# Side-chain swaps in a nanobody against NapF

The target was the bacterial ferredoxin-type protein NapF.

Target sequence: MPNSGSSPFRPPWSVPEIDFIDLCDGCGHCITACPDKLIVVGRGKLPRMDFSRGGCDFCMACVSACKTGALVEAVQSDQLPWKIKALIQPGCLSLQAVICRSCGEVCDERAIRFTPEPGGVARPSLSTDSCTGCGACFSVCPIQAVTLSSTNEPRNQAA

Starting nanobody, numbered sequentially along its chain: EVQLVESGGGLVQTGGSLRLSCTASGSSISLYNMGWYRQVPGTQYELVAGISIKGTIYYEDSVKGRFTISRDNAKNTLYLQMNSLKPEDTGMYYCAGFYYRTLSKSWGQGTQVTVSS

The predicted pose of the binder on its target:
Amino acid sequence: MPNSGSSPFRPPWSVPEIDFIDLCDGCGHCITACPDKLIVVGRGKLPRMDFSRGGCDFCMACVSACKTGALVEAVQSDQLPWKIKALIQPGCLSLQAVICRSCGEVCDERAIRFTPEPGGVARPSLSTDSCTGCGACFSVCPIQAVTLSSTNEPRNQAA
Amino acid sequence: EVQLVESGGGLVQTGGSLRLSCTASGSSISLYNMGWYRQVPGTQYELVAGISIKGTIYYEDSVKGRFTISRDNAKNTLYLQMNSLKPEDTGMYYCAGFYYRTLSKSWGQGTQVTVSS
Repeated sequence: MPNSGSSPFRPPWSVPEIDFIDLCDGCGHCITACPDKLIVVGRGKLPRMDFSRGGCDFCMACVSACKTGALVEAVQSDQLPWKIKALIQPGCLSLQAVICRSCGEVCDERAIRFTPEPGGVARPSLSTDSCTGCGACFSVCPIQAVTLSSTNEPRNQAA
Repeated sequence: EVQLVESGGGLVQTGGSLRLSCTASGSSISLYNMGWYRQVPGTQYELVAGISIKGTIYYEDSVKGRFTISRDNAKNTLYLQMNSLKPEDTGMYYCAGFYYRTLSKSWGQGTQVTVSS
């Protein structure tokens, strides 16, 4: 079934979606520039993230390649590259008492921590405040129990 | 917190060369996505060249083939070799480091580059 109604994740440092659609000309320079090939062609030739291929290290190659301002770094502010956060869903192997630490091993251990359980498998927890949204944990989860989400509500965030 | 100090700017004639240095203290530059930015009078800051923690290098189209970014982790120093300089390269050049774990950026104070006709 087609995945309708789901907003794509844009490359880091994207302007709000309303403006992004107006500014991006679909040139594909950001796709070519990404060294980890995390940016793919999406609907309308607009770029989107594909975190199945790995996590973003925020190297800025995509921003540097963008000529229309759809991706732009606001150099004089503490602009976040995006609002993407990881979530650990209940189907996680460790939450089902199966030993797995893959997501913690790729997170710098600042956002995903494993807490010992008496007589059981350590349980992961994720600190949203510490999560950069890089997506590394998504690609390594063997059962896809790590999901990514963004607060794609530019009007609320801009107010 | 990393502190960055640029040096090596100056006045040079068209076609000349300069080598900018950015010496870091307080932290290792190997932990940062590093870059050189410039502000040409009357314009916004632009990222001129960058080098990621994985070693990926990228350049703005206007400097490609003329500028070379590099780093020496043992000296905790980032470099920008600028060759075949043009008057449009005139500006204030800043070293910056982006720490991906906190998504925070540290800046140097800048060094002036002036390319005369």

All structures and binding outcomes here come from prediction, not measurement.

## CDR3 and position 58 of CDR2

The first variant put aspartate in place of the binder's Thr102, a CDR3 residue with no lasting target contact. It ranked lower than the starting design. The complex could not be modelled reliably, and no lost contact explained why.

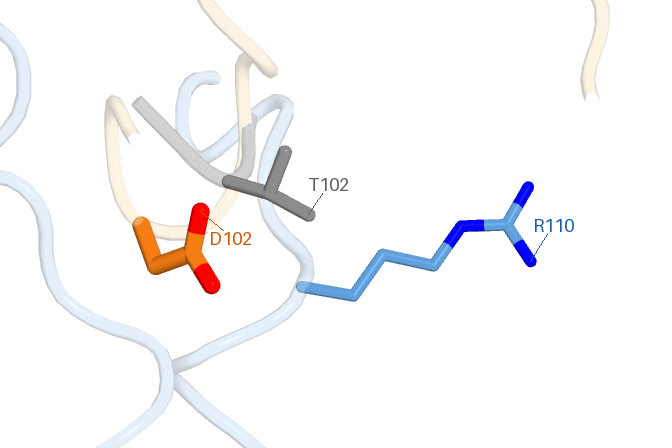
Aspartate in place of Thr102 beside the target's Arg110, with the old side chain gray, the new one orange and target residues blue. Here and below, any dashes link polar atoms that lie close in one sampled model; the text goes by what most predictions agree on, which may be fewer bonds.

Next came lysine in place of Tyr58 in CDR2 and leucine in place of Tyr99 in CDR3. Tyr58 lay against the target's Cys59, Met60, Ala61 and Ser64 and hydrogen-bonded to the Cys59 backbone, while Tyr99 had no regular partner. Computed binding went down. The pose was uncertain; losing a broad ring at position 58 may have mattered, but the swaps could not be separated.

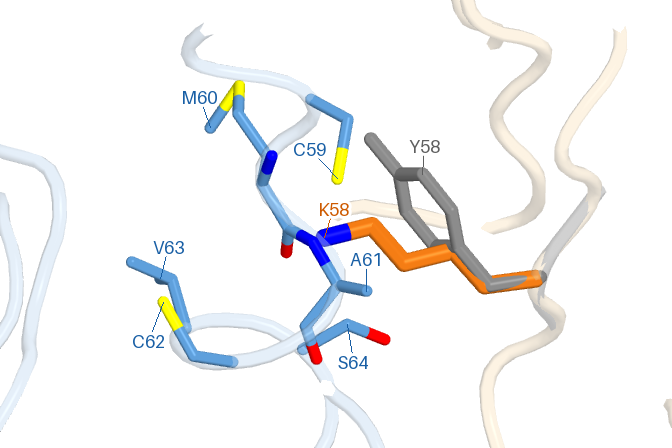
Lysine in place of Tyr58, overlaid on the earlier pose, with target residues Cys59 through Ser64.

Tyrosine was then tried in place of Leu103, which nestled among the target's Phe58, Leu80, Pro81 and Thr132. The result was a predicted loss. No dependable structure emerged, but a longer ring with a polar tip may have fitted this mostly hydrophobic patch poorly.

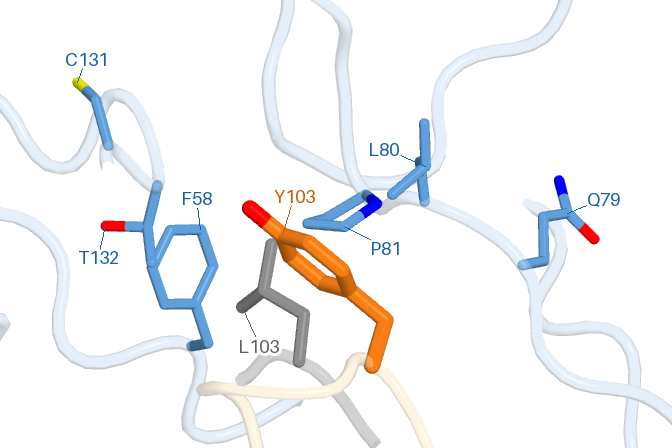
Tyrosine in place of Leu103, near the target's Phe58, Leu80, Pro81 and Thr132.

Aspartate went in place of Arg101, a CDR3 residue that only grazed the target's Asp108, Arg110 and Thr132. The swap was predicted to destabilize the complex. The binder's placement became doubtful, perhaps because a short acid could not reproduce arginine's reach or its attraction to Asp108.

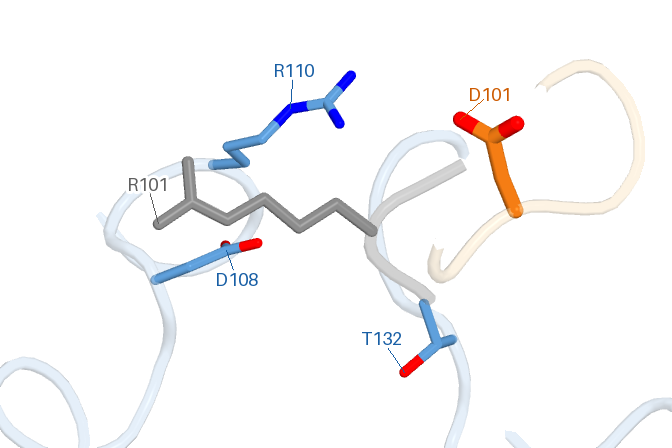
Aspartate in place of Arg101, overlaid on the earlier pose, with the target's Asp108, Arg110 and Thr132.

Another variant combined arginine in place of the noncontacting Tyr99 with glutamate in place of Lys105, which formed a salt bridge to the target's Glu73. It ranked lower. No trustworthy pose resulted. Repulsion between glutamates was a plausible cause, though Arg99 could also have contributed.

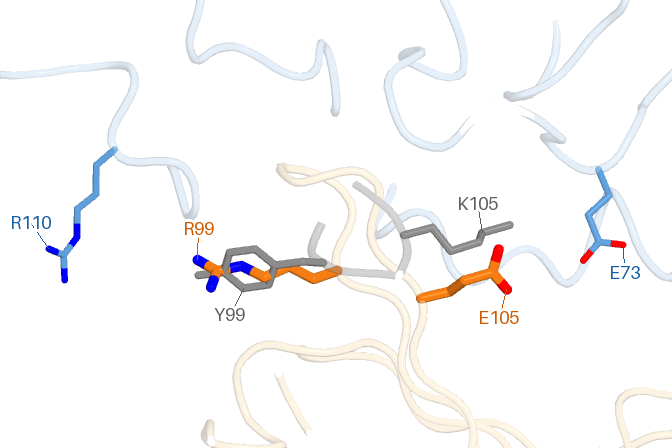
Glutamate in place of Lys105 and arginine in place of Tyr99, with the target's Glu73 and Arg110.

Threonine in place of Tyr99 changed that noncontacting position alone. This was predicted to diminish binding. The model was unreliable, and contacts offered no explanation, although such a residue can influence a loop's shape.

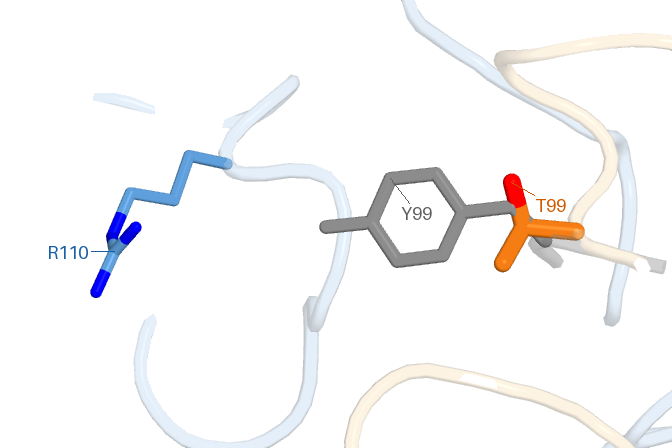
Threonine in place of Tyr99, with the target's Arg110.

## Around the target's Asp57 and Phe58

Arginine in place of Asn33 in CDR1 came with glycine in place of Lys54 in CDR2. Asn33 hydrogen-bonded to the backbone of the target's Asp57 and Phe58; Lys54 touched Asp57 and formed a salt bridge with Asp36. The pair gave a predicted loss. With the pose unresolved, either swap could have been responsible: arginine is long for a close backbone contact, and glycine cannot pair with an acid.

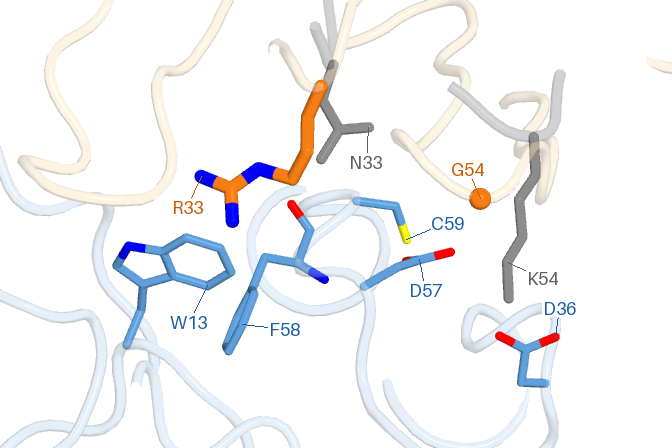
Arginine in place of Asn33 and glycine in place of Lys54, near the target's Asp36, Asp57 and Phe58.

Lysine was put in place of Phe98, a CDR3 ring resting against the target's Trp13 and Phe58. Computed binding went down. The arrangement was uncertain, but a flexible, charged chain was probably a poor substitute in this aromatic cluster.

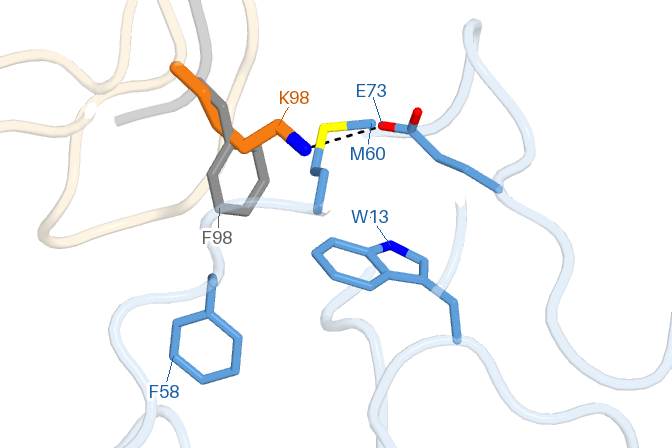
Lysine in place of Phe98, near the target's Trp13, Phe58, Met60 and Glu73.

Leucine in place of Tyr58 was paired with threonine in place of Leu103. The old residues covered the target's Cys59–Ser64 stretch and its Phe58, Leu80, Pro81 and Thr132 patch, respectively. This variant ranked lower and yielded no credible pose. Both side chains were smaller, so either may have left hydrophobic surface uncovered.

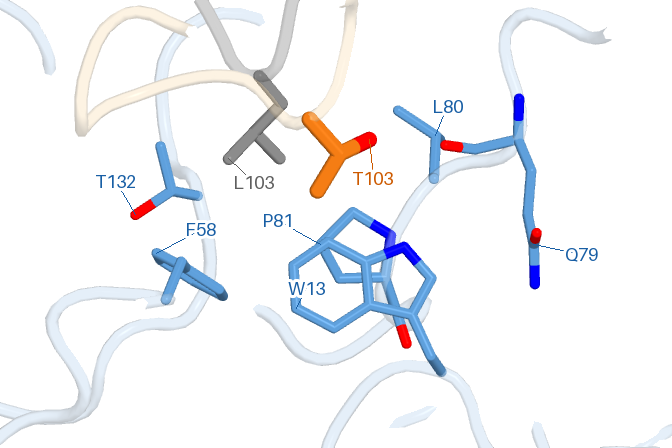
Threonine in place of Leu103, overlaid on the earlier pose, with the target's Phe58, Leu80, Pro81 and Thr132.

## CDR3 positions 101, 103 and 105

Isoleucine in place of Leu103, on that same patch, accompanied arginine in place of Lys105, the partner of the target's Glu73. Together they were predicted to diminish binding. The structure was too uncertain to read. Charge was preserved, and isoleucine's branch near the backbone may have fitted badly, but neither swap was isolated here.

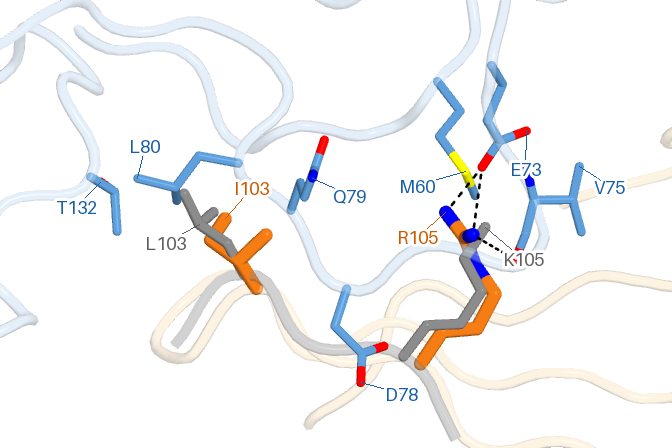
Isoleucine in place of Leu103 and arginine in place of Lys105, near the target's Glu73, Val75, Leu80 and Thr132.

Methionine was tried in place of Arg101, which brushed the target's Asp108, Arg110 and Thr132. The outcome was a predicted loss, leaving the starting design as the running best. The pose was again doubtful. Since methionine is also long, arginine's charged, hydrogen-bonding tip seemed to matter.

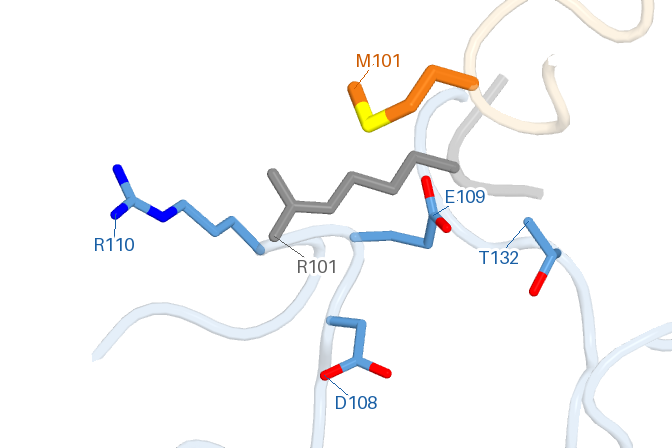
Methionine in place of Arg101, near the target's Asp108, Glu109, Arg110 and Thr132.

## CDR2 positions 53 and 58

One variant carried arginine in place of Ile53, which had no persistent target contact, and phenylalanine in place of Tyr58, which covered the target's Cys59, Met60, Ala61 and Ser64 and bonded to the Cys59 backbone. Computed binding went up, and both swaps entered the running best. Arg53 found no steady partner. The binder's Phe58 kept the packing without the hydrogen bond, and the salt bridge from Lys54 to the target's Asp36 disappeared. The ring apparently sufficed, though these contacts did not explain the gain or assign it to either swap.

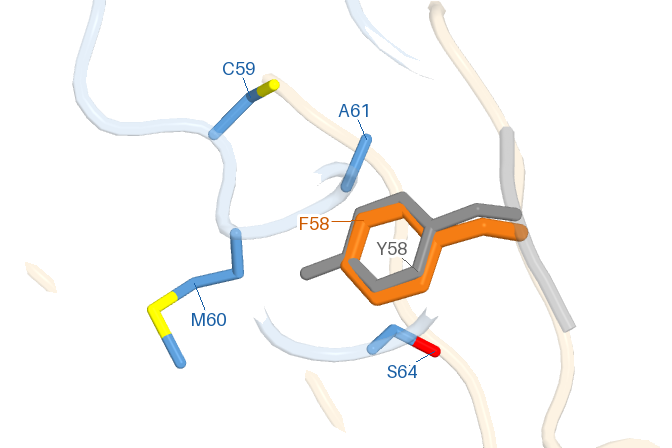
Phenylalanine in place of Tyr58, with the target's Cys59, Met60, Ala61 and Ser64.

## The charged side of CDR3

On this background, arginine alone went in place of Lys105, still paired with the target's Glu73. It gave a large predicted gain and joined the running best. Arg105 kept the salt bridge, while the binder's Leu47 lost contact with the target's Met60. Arginine's flat guanidinium group may have engaged the carboxylate better. The earlier loss with this swap therefore probably reflected the accompanying Ile103 or the different CDR2.

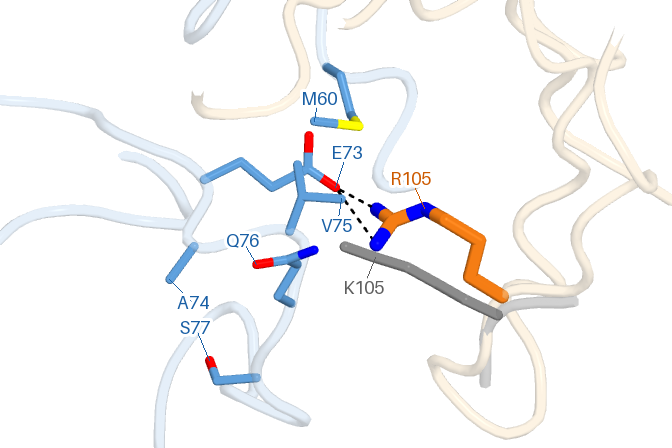
Arginine in place of Lys105, near the target's Met60, Glu73 and Val75.

Lysine in place of Arg101 was combined with valine in place of Arg105. Arg101 now hydrogen-bonded to the backbone of the target's Asp108, close to the like-charged Arg110, and Arg105 paired with Glu73. The variant ranked far lower. No reliable complex was obtained. Valine could not form the salt bridge, and lysine may have bonded less well than arginine, but their shares were unknown.

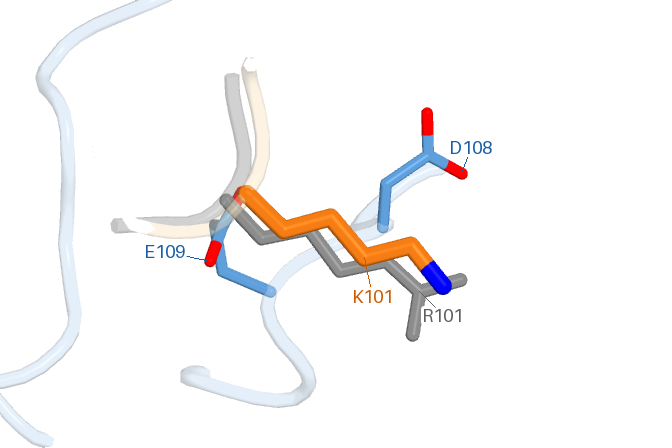
Lysine in place of Arg101, with the target's Asp108 and Glu109.

Aspartate was then put in place of Tyr99, which still lacked a regular target contact. The swap was predicted to stabilize the complex and was carried into the running best. Asp99 made no steady contact either, but its neighbours' contacts changed. Tyr100 gained packing against the target's Asp57 and a hydrogen bond to Asp108; Arg101 lost its backbone bond to Asp108 and settled against Glu109. The effect was probably indirect, through loop shape or charge. Removing tyrosine seemed insufficient, since threonine had lost on the starting background.

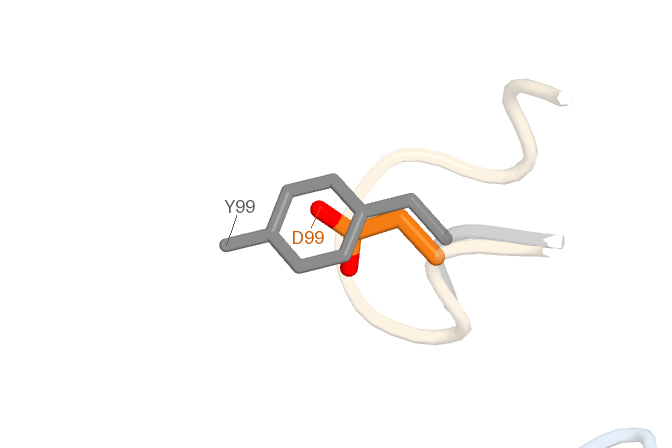
Aspartate in place of Tyr99, with no target residue close enough to be drawn.

## Facing the target's Cys59 to Ser64

Tyrosine went back in place of the binder's Phe58, which lay across the target's Cys59, Met60, Ala61 and Ser64. Computed binding went down. Tyr58 kept those contacts and regained the bond to the Cys59 backbone, but the binder's Tyr37 no longer packed against the target's Glu73. The hydroxyl may have cost more in desolvation or positioning than its bond repaid. This single swap supported phenylalanine's part in the earlier paired gain.

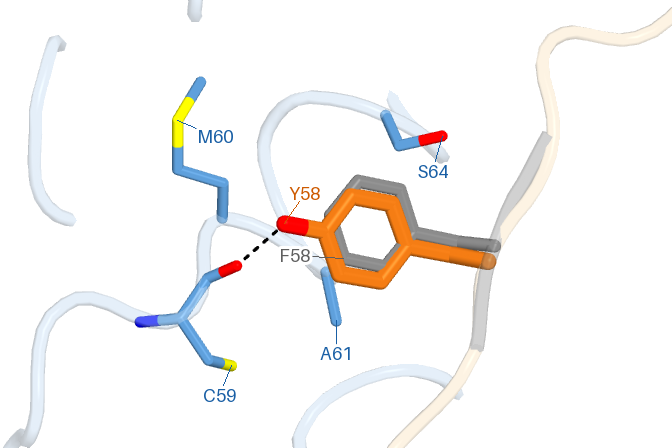
Tyrosine in place of the binder's Phe58, with the target's Cys59, Met60, Ala61 and Ser64.

Lysine was also tried in place of the binder's Phe58, on the same patch. It was predicted to diminish binding sharply, so the running best stood. Lys58 hydrogen-bonded to the target's Cys59 backbone but packed only against Met60. The binder's Phe98 gained contact with Met60, while Asn33 lost its packing with Cys59 and Tyr100 with Asp57. Broad nonpolar coverage appeared more valuable here than a hydrogen bond.

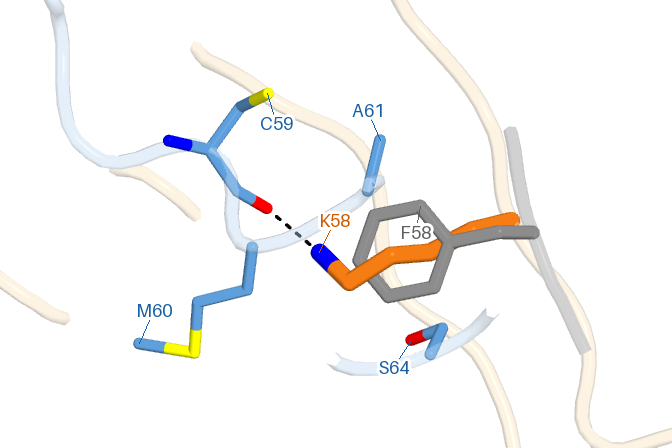
Lysine in place of the binder's Phe58, with the target's Cys59, Met60, Ala61 and Ser64.

## The interface as a whole

The overall best carried Arg53, Phe58, Asp99 and Arg105. It ranked far higher than the start, with a confidently predicted interface in which the Lys54 salt bridge and the Leu47 contact were present again.

Final nanobody: EVQLVESGGGLVQTGGSLRLSCTASGSSISLYNMGWYRQVPGTQYELVAGISRKGTIFYEDSVKGRFTISRDNAKNTLYLQMNSLKPEDTGMYYCAGFDYRTLSRSWGQGTQVTVSS

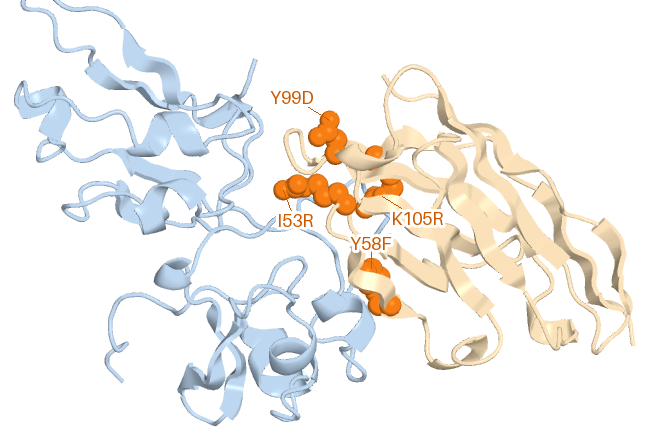
The whole final complex, with the target pale blue, the binder pale orange and side chains that differ from the start as orange spheres.

The predictions favored nonpolar side chains at three binder positions: phenylalanine at 58 across the target's Cys59, Met60, Ala61 and Ser64; phenylalanine at 98 against its Trp13 and Phe58; and leucine at 103 among its Phe58, Leu80, Pro81 and Thr132. They favored arginine at 105 for Glu73 and at 101 beside Asp108 and Glu109, with aspartate at 99 as likely indirect support. Arg53 was never tested alone.

The binder's Asn33, Lys54 and Asp61 supplied polar contacts to the target's Asp57–Phe58 backbone, Asp36 and Lys67, respectively, and Tyr100 bonded to Asp108. Framework residues Tyr37, Tyr45 and Trp107 covered the target's Val75. None of these was tested individually.

The predictions argued against lysine at binder positions 58 or 98, a hydroxyl on the ring at 58, tyrosine at 103, aspartate at 101 or 102, and methionine at 101. Paired swaps also cautioned, less firmly, against altering leucine's shape at 103 or removing the positive charge facing the target's Glu73.